The target was a bacterial Gfo/Idh/MocA family oxidoreductase.

Target sequence: MKKLRIGLVGAGRMGAFHAETIEKRLSGAELYAVADPVSGAAEKLIHTLGSSAKAYDNPLDMFKDSGVDGVVIASPARTHAENIIRAAQNGKAVFCEKPMAVTIEEADRVIQTVNEYNVPLQVGFNLL

Starting binder sequence: QKKINYFFFFPRPDELFRALLRQMLEDLKKQGIITGVVESEVDFPADPETGSEYREFRFRFYVDESKKREFLKPFLEFFVRILRFVRSQ

Here is the predicted structure of the unmutated complex.
Amino acid sequence: MKKLRIGLVGAGRMGAFHAETIEKRLSGAELYAVADPVSGAAEKLIHTLGSSAKAYDNPLDMFKDSGVDGVVIASPARTHAENIIRAAQNGKAVFCEKPMAVTIEEADRVIQTVNEYNVPLQVGFNLL
Amino acid sequence: QKKINYFFFFPRPDELFRALLRQMLEDLKKQGIITGVVESEVDFPADPETGSEYREFRFRFYVDESKKREFLKPFLEFFVRILRFVRSQ
């Protein structure tokens, strides 16, 4: 069965944990892309894992990549709402670390956008 | 122990994914990874302009932080399972 291609936003500590899980521990999925605005961060994580993933500086460019099936958002909390919205606008299912948003206004926009574009949103938790 | 509030948003219909998530949480409970599972639901009314509607499923439970790796992997597996289902449509 063809592996699903996951794009990861954020190459920090929690992002690295998700990347390792996707690439090495999940059946049926692979790490396809990593986006992080910190110069070299995405590339370093990819190299450490021995992954063939693409590196992006701007997550918006990753969301437009037709090879991405779904996204995991592990970037700073203040970026969650915009990343969810932009991923959903490009038809990508989203797994996002909590919180979904840092303001009520942003949360309302996230809910509206996910409903409008008919994409699943799963909000996780941070235990690391 | 750490209290977890888990949020799950779907376009309708979503009963299959709710059932799958409930089953996953029951399995984690049997393994001793989580306790105290409480399920609830919040319906959001249809947007009168677009007719769009959705549900929020909420699961509250406790997890021992010493079991975080055993806990986090199944949720990513669940995400992959949802994604595979949506893509097969």
């Amino acid at each position: 069965m063809k592996k699903l291609r996951i794009g990861l936003v954020g190459a920090g500590r929690m992002g690295a944990f998700h990347a390792e899980t996707i690439e090495k521990r999940l059946s049926g999925a692979e790490l396809y892309a990593v986006a992080d605005p910190v110069s070299g961060a995405a590339e370093k994580l990819i190299h450490t894992l021995g992954s063939s993933a693409k590196a992006y500086d701007n997550p918006l460019d990753m969301f437009k990549d037709s090879g991405v099936d779904g996204v995991v958002i592990a970037s700073p909390a203040r970026t969650h709402a915009e990343n969810i919205i932009r991923a959903a606008q490009n038809g990508k299912a989203v797994f996002c670390e909590k919180p979904m948003a840092v303001t009520i206004e942003e949360a309302d926009r996230v809910i509206q956008t996910v409903n409008e574009y008919n994409v699943p949103l799963q909000v996780g938790f941070n235990l690391l | 122990q750490k209290k977890i509030n888990y949020f799950f948003f779907f376009p309708r219909p979503d009963e299959l994914f709710r059932a799958l998530l409930r089953q996953m949480l029951e399995d984690l409970k049997k393994q001793g990874i989580i306790t105290g599972v409480v399920e609830s639901e919040v319906d959001f009314p249809a947007d009168p302009e677009t007719g769009s509607e959705y549900r929020e499923f909420r699961f509250r439970f406790y997890v021992d932080e010493s079991k975080k790796r055993e806990f986090l992997k199944p949720f990513l597996e669940f995400f992959v399972r949802i994604l595979r289902f949506v893509r097969s449509q």

All structures and binding outcomes described here were predicted computationally, and none was measured.

## Mutant 1

The binder edits were Phe7 to Leu, Phe8 to Tyr and Arg58 to Lys. In the first strand, Phe7 had formed a backbone hydrogen bond with target Val123 and Phe8 had rested against target Gln122, while Arg58 had no stable contact. With these edits, the predicted hold on the target stayed about the same, and the starting design remained the current lead. Leu7 now met Gln122, which Tyr8 only grazed, so small gains and losses may have cancelled.

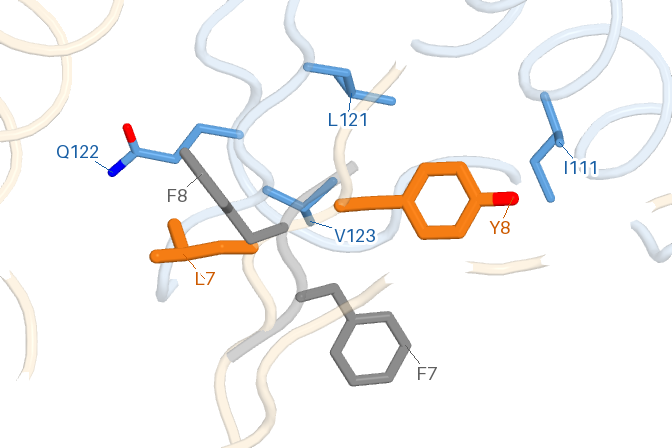
Phe8 to Tyr and Phe7 to Leu near target Leu121, Gln122 and Val123, with old side chains gray, new ones orange and target residues blue. These views use one predicted model apiece and draw its polar contacts as dashes; the text follows the consensus of the predictions, so the two can differ.

## Mutant 2

Phe7 to Leu was combined with Glu49 to Val, at a non-contacting loop position, and Lys73 to Glu, where the binder's second helix lay against target Arg25. Compared with the current lead, predicted binding was better, and all three edits were kept. Glu73 touched target Thr21 as well as Arg25, whereas Leu7 and Val49 offered little or no contact. Removing a positive charge beside an arginine plausibly helped, although that edit was not isolated.

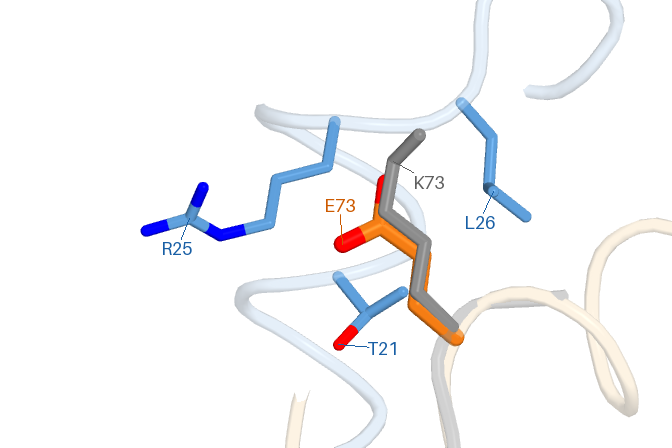
Lys73 to Glu beside target Thr21, Arg25 and Leu26.

## Mutant 3

The edits were Pro48 to Arg, Ser52 to Val and Glu77 to Asp. Pro48 had made no lasting contact, Ser52 had brushed target Asn115, and Glu77 had leaned on target Leu26. Modelled binding improved, and this mutant became the current lead. Asp77 still met Leu26, and neither Arg48 nor Val52 engaged the target. However, binder Arg12 gained hydrogen bonds to target Asn115 and Asn118, suggesting an indirect benefit through loop positioning.

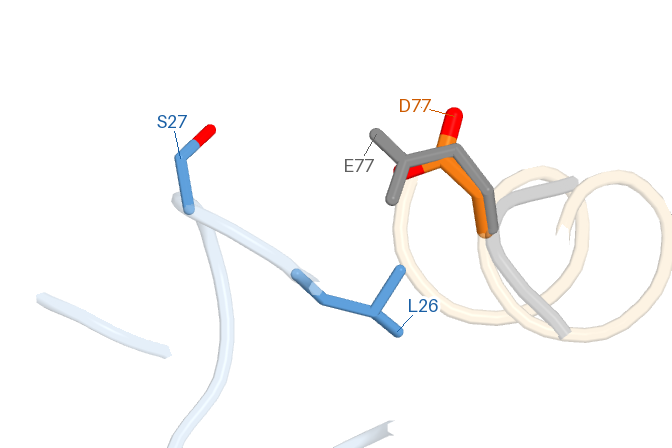
Glu77 to Asp near target Leu26 and Ser27.

## Mutant 4

Glu73 to Val and Leu76 to His accompanied Asp77 to Glu. Glu73 had touched target Thr21 and Arg25, Asp77 had met Leu26, and Leu76 had nestled among target Thr21, Ile22, Leu26 and Phe95. The binder's hold was predicted to loosen, and the edits were dropped. His76 hydrogen-bonded to target His18 but lost Ile22, and Val73 lost Thr21. A polar ring in a greasy pocket and the missing negative charge beside Arg25 were both possible causes.

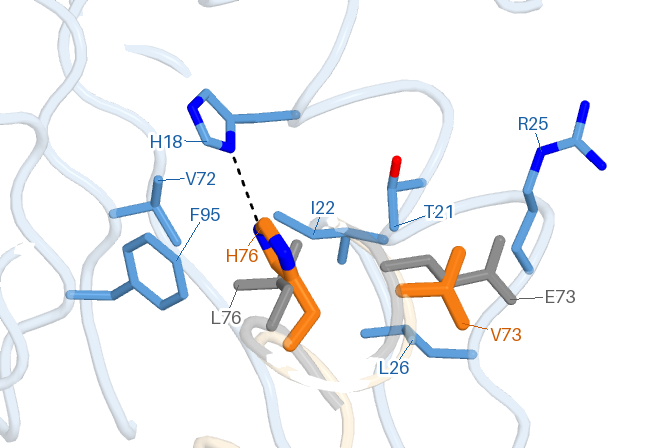
Leu76 to His and Glu73 to Val among target His18, Thr21, Ile22, Arg25, Leu26 and Phe95.

## Mutant 5

The sole edit was Pro11 to Lys, in the loop after the first strand, where proline had sat against target Asn118 and Pro120. Computed binding was far worse than for the current lead, which was retained. Lys11 reached target Asn115 and hydrogen-bonded to Asn118, but the backbone bond between binder Leu7 and target Val123 disappeared. Proline's rigid ring probably held the neighbouring strand in place.

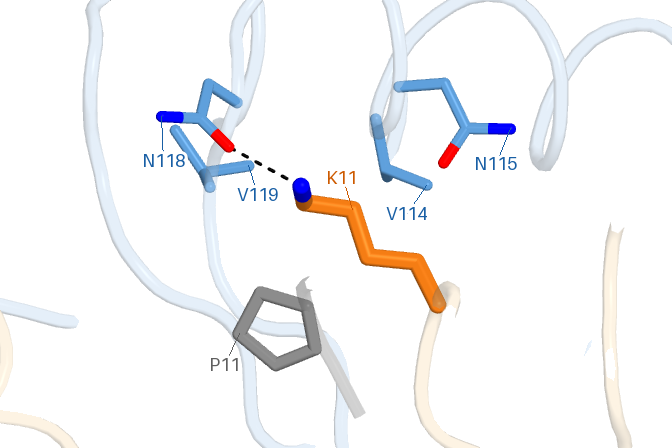
Pro11 to Lys near target Val114, Asn115, Asn118 and Val119, with the old binder laid onto the new pose.

## Mutant 6

Pro11 to Ser was joined by Arg69 to Tyr and Phe75 to Glu. Arg69 had formed a salt bridge with target Glu20 and a hydrogen bond with Thr21, while Phe75 had bonded through its backbone to target Gln122. Predicted binding deteriorated sharply, and the mutant was discarded. Ser11 scarcely reached the target, Tyr69 lost all stable contact, and Glu75 lay against target Phe95 and Phe125. A looser loop, a lost salt bridge and a charge among aromatic rings could each have contributed.

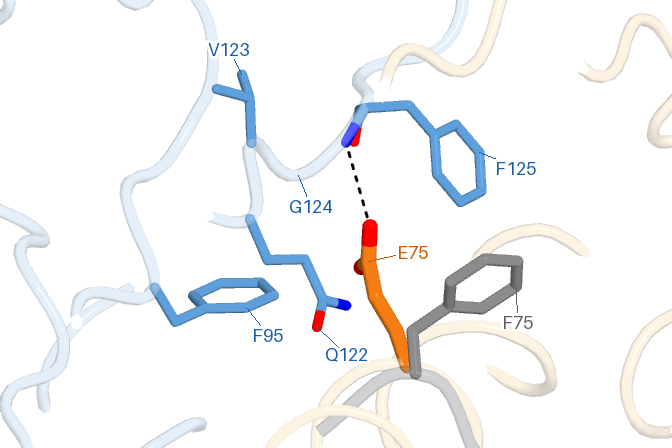
Phe75 to Glu near target Phe95, Gln122 and Phe125.

## Mutant 7

The edits were Lys2 to Ala, Phe8 to Met and Phe9 to Leu. Lys2 had touched target Leu127, Phe8 had met Gln122, and Phe9 had covered target Met100, Ile111 and Leu121. The expected hold weakened, so none was kept. Met8 preserved its contact and Ala2 made none, while Leu9 retained only a backbone bond to Leu121. Leucine was perhaps too small to cover this hydrophobic patch.

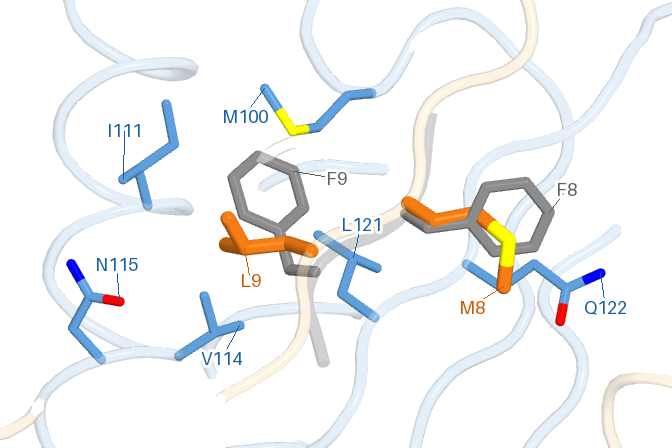
Phe9 to Leu and Phe8 to Met near target Met100, Ile111, Leu121 and Gln122.

## Mutant 8

This mutant carried Lys68 to Met, Leu76 to Phe and Phe79 to Tyr. Lys68 had touched target Phe17 and Leu128, Leu76 had occupied the pocket beside target Phe95, and Phe79 had lain over target Ala93, Val94 and Phe95. Predicted binding was much poorer, and the current lead stood. No reliable pose emerged, so new contacts could not be assigned. Enlarging two neighbouring side chains may have overfilled the site.

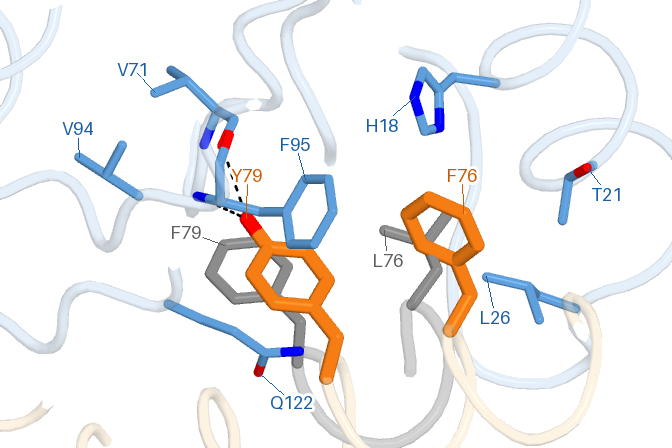
Phe79 to Tyr and Leu76 to Phe near target Thr21, Leu26, Val94 and Phe95.

## Mutant 9

Arg12 to Lys altered a loop residue that had hydrogen-bonded to target Asn115 and Asn118. Modelled binding declined, and arginine was retained. Lys12 made no stable contact despite carrying the same charge, which suggested that the reach and hydrogen-bonding capacity of the guanidinium group mattered.

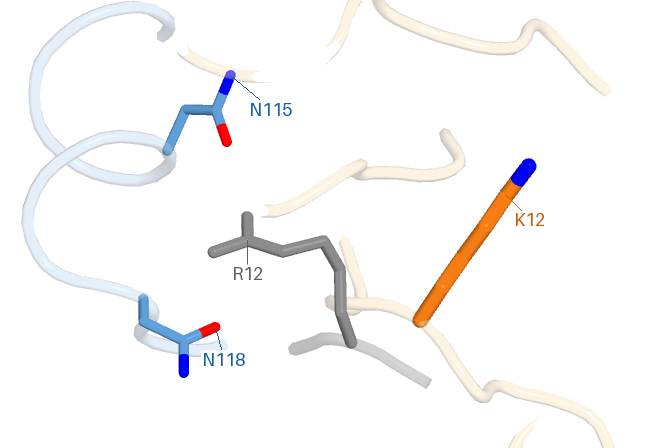
Arg12 to Lys beside target Asn115 and Asn118.

## Mutant 10

Phe9 to Tyr added a hydroxyl to the ring covering target Met100, Ile111 and Leu121. The predicted hold tightened, and this mutant became the current lead. Tyr9 kept those contacts and the backbone bond to Leu121, while binder Val86 regained target Pro120. The hydroxyl had no evident partner, so the contacts did not clearly explain the gain.

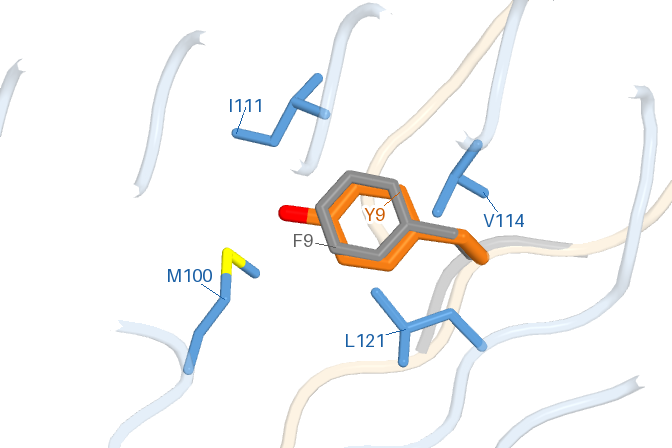
Phe9 to Tyr near target Met100, Ile111, Val114 and Leu121.

## Mutant 11

The edits were Arg69 to Lys, Leu72 to Gly and Phe75 to Gln. Arg69 had paired with target Glu20, Leu72 had contacted target Phe17 and Phe125, and Phe75 had also rested on Phe125. Against the current lead, computed binding was far worse, and the edits were rejected. Lys69 lost the salt bridge, Gly72 only skimmed Phe17, and Gln75 met target Phe95 and bonded to the Phe125 backbone. Reduced hydrophobic packing and a helix weakened by glycine were plausible contributors.

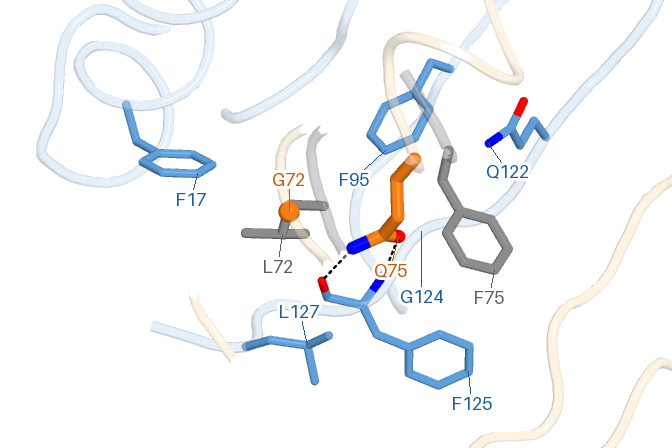
Phe75 to Gln and Leu72 to Gly near target Phe17, Phe95 and Phe125.

## Mutant 12

Phe75 to Gln was combined with Phe8 to Glu and Arg84 to Glu. Phe8 had touched target Gln122, while Arg84 had lain against target Met1 and Leu4 and hydrogen-bonded to the backbones of target Lys2 and Gly28. Predicted binding fell steeply, and the mutant was set aside. The pose was too uncertain to interpret, although glutamate could not have donated arginine's hydrogen bonds.

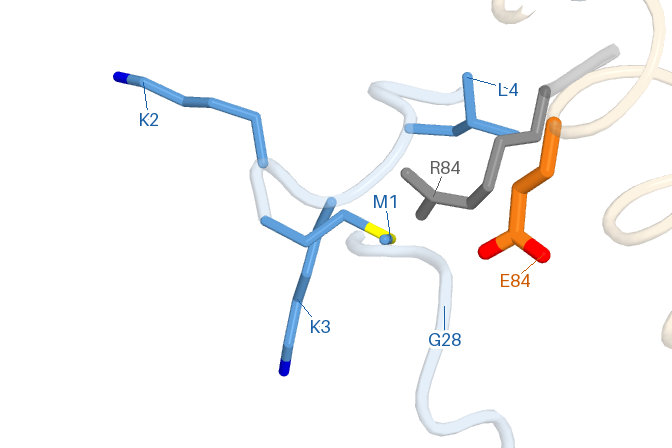
Arg84 to Glu near target Met1, Lys2, Leu4 and Gly28.

## Mutant 13

The edits were Leu7 to Met, Glu73 to Asp and Leu83 to Gln. Leu7 had paired with the backbone of target Val123, Glu73 had touched target Thr21, Arg25 and Leu26, and Leu83 had met target Leu4 and Asp69. The modelled hold loosened greatly, leaving the current lead unchanged. Without a dependable pose, the cause remained uncertain, but polar glutamine may have suited the surface at Leu4 poorly.

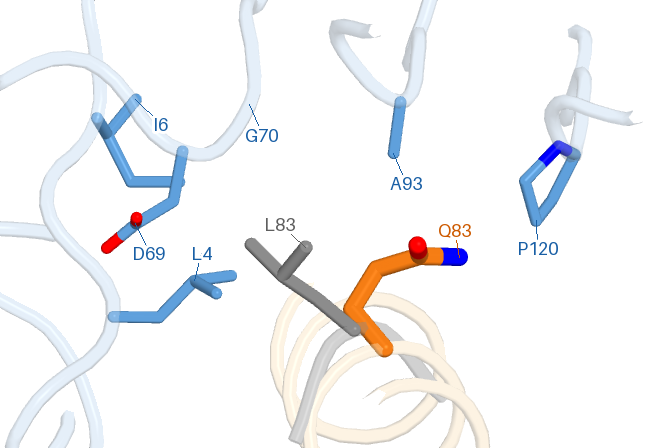
Leu83 to Gln near target Leu4, Ile6 and Asp69.

## Mutant 14

Phe75 to Gln was made alone, replacing the ring that rested on target Phe125. Predicted binding was far worse than for the current lead, and phenylalanine stayed. Gln75 kept the backbone bond to target Gln122, touched Phe95 and bonded to the Phe125 backbone. That extra hydrogen bond apparently could not replace aromatic packing, and this edit could by itself have explained the large losses in mutants 11 and 12.

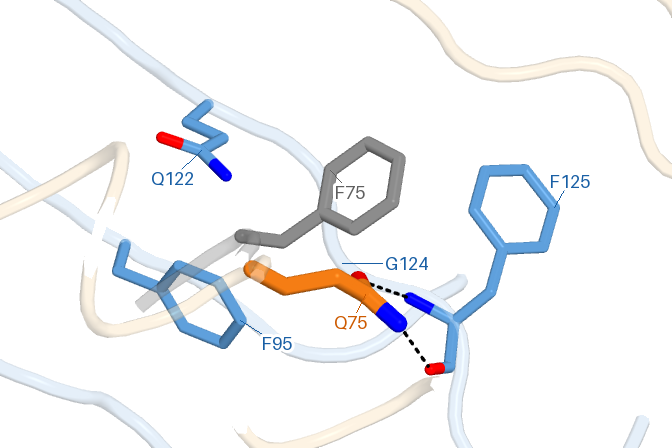
Phe75 to Gln among target Phe95, Gln122, Gly124 and Phe125.

## Mutant 15

Pro11 to Gly and Arg12 to Gly accompanied Phe75 to Gln. The two loop residues had engaged target Asn115 and Asn118 to Pro120, and Phe75 had contacted Phe125. Computed binding deteriorated greatly, and nothing was carried forward. Both glycines made only marginal contact, while Gln75 behaved as before. Since Phe75 to Gln was so damaging alone, the glycines' share could not be determined.

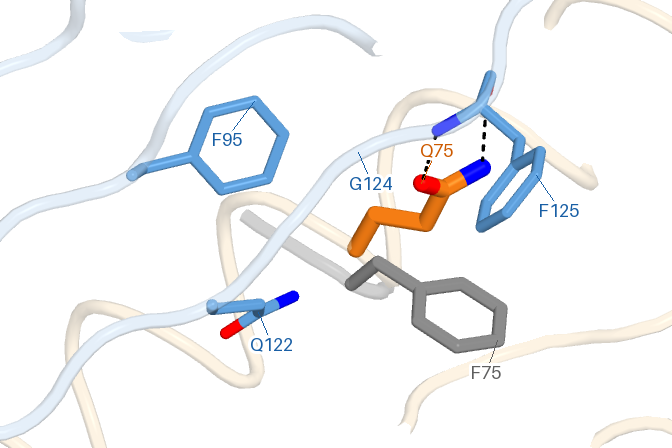
Phe75 to Gln near target Phe95, Gln122 and Phe125.

## Mutant 16

The edits were Tyr6 to Asp, Arg12 to Lys and Leu83 to Ile. Tyr6 had spanned target Gln122 to Phe125 and hydrogen-bonded to Gln122, Arg12 had bonded to target Asn115 and Asn118, and Leu83 had met target Leu4 and Asp69. The predicted hold weakened drastically, and the edits were abandoned. Asp6 kept only Phe125, Lys12 grazed Asn115, and Ile83 touched target Leu4 and Ala93. Binder Leu7 and Tyr9 both lost their backbone bonds to the target, suggesting that the edits had unseated the strand.

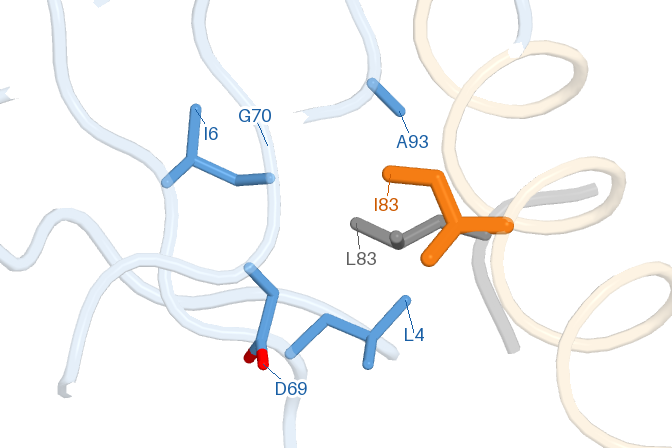
Leu83 to Ile near target Leu4, Asp69 and Ala93.

## The resulting design

Mutant 10 was the best design overall, with a confidently modelled interface and predicted binding far better than at the start. It carried Phe7 to Leu, Phe9 to Tyr, Pro48 to Arg, Glu49 to Val, Ser52 to Val, Lys73 to Glu and Glu77 to Asp.

Final binder sequence: QKKINYLFYFPRPDELFRALLRQMLEDLKKQGIITGVVESEVDFPADRVTGVEYREFRFRFYVDESKKREFLEPFLDFFVRILRFVRSQ

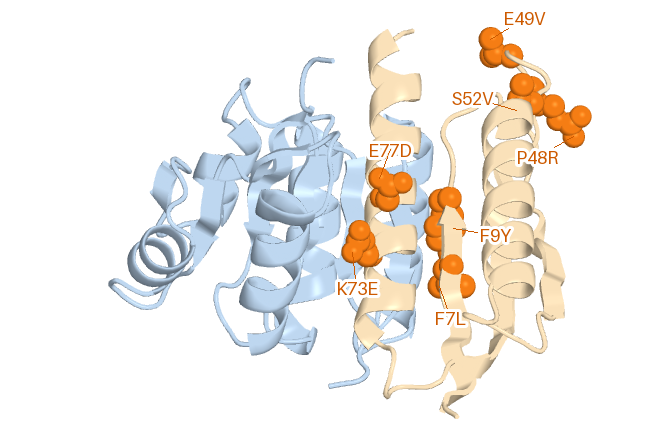
The final complex, with the target pale blue, the binder pale orange and side chains differing from the start shown as orange spheres.

The predictions favored a binder strand paired with the backbone of target Leu121 and Val123, an aromatic ring at binder position 9, preferably tyrosine, and Pro11 and Arg12 in the following loop. On the helix, they favored Phe75 against target Phe125. Less certainly, because the edits came in groups, they favored aromatic Tyr6, Arg69 near target Glu20, Glu73 near target Arg25, hydrophobic Leu72, Leu76, Phe79 and Leu83, and Arg84 as a hydrogen-bond donor. They disfavored lysine at binder position 11 or 12 and glutamine at 75, and probably also added bulk at 76 and 79 or polar groups in the hydrophobic contacts, even where these supplied a new hydrogen bond.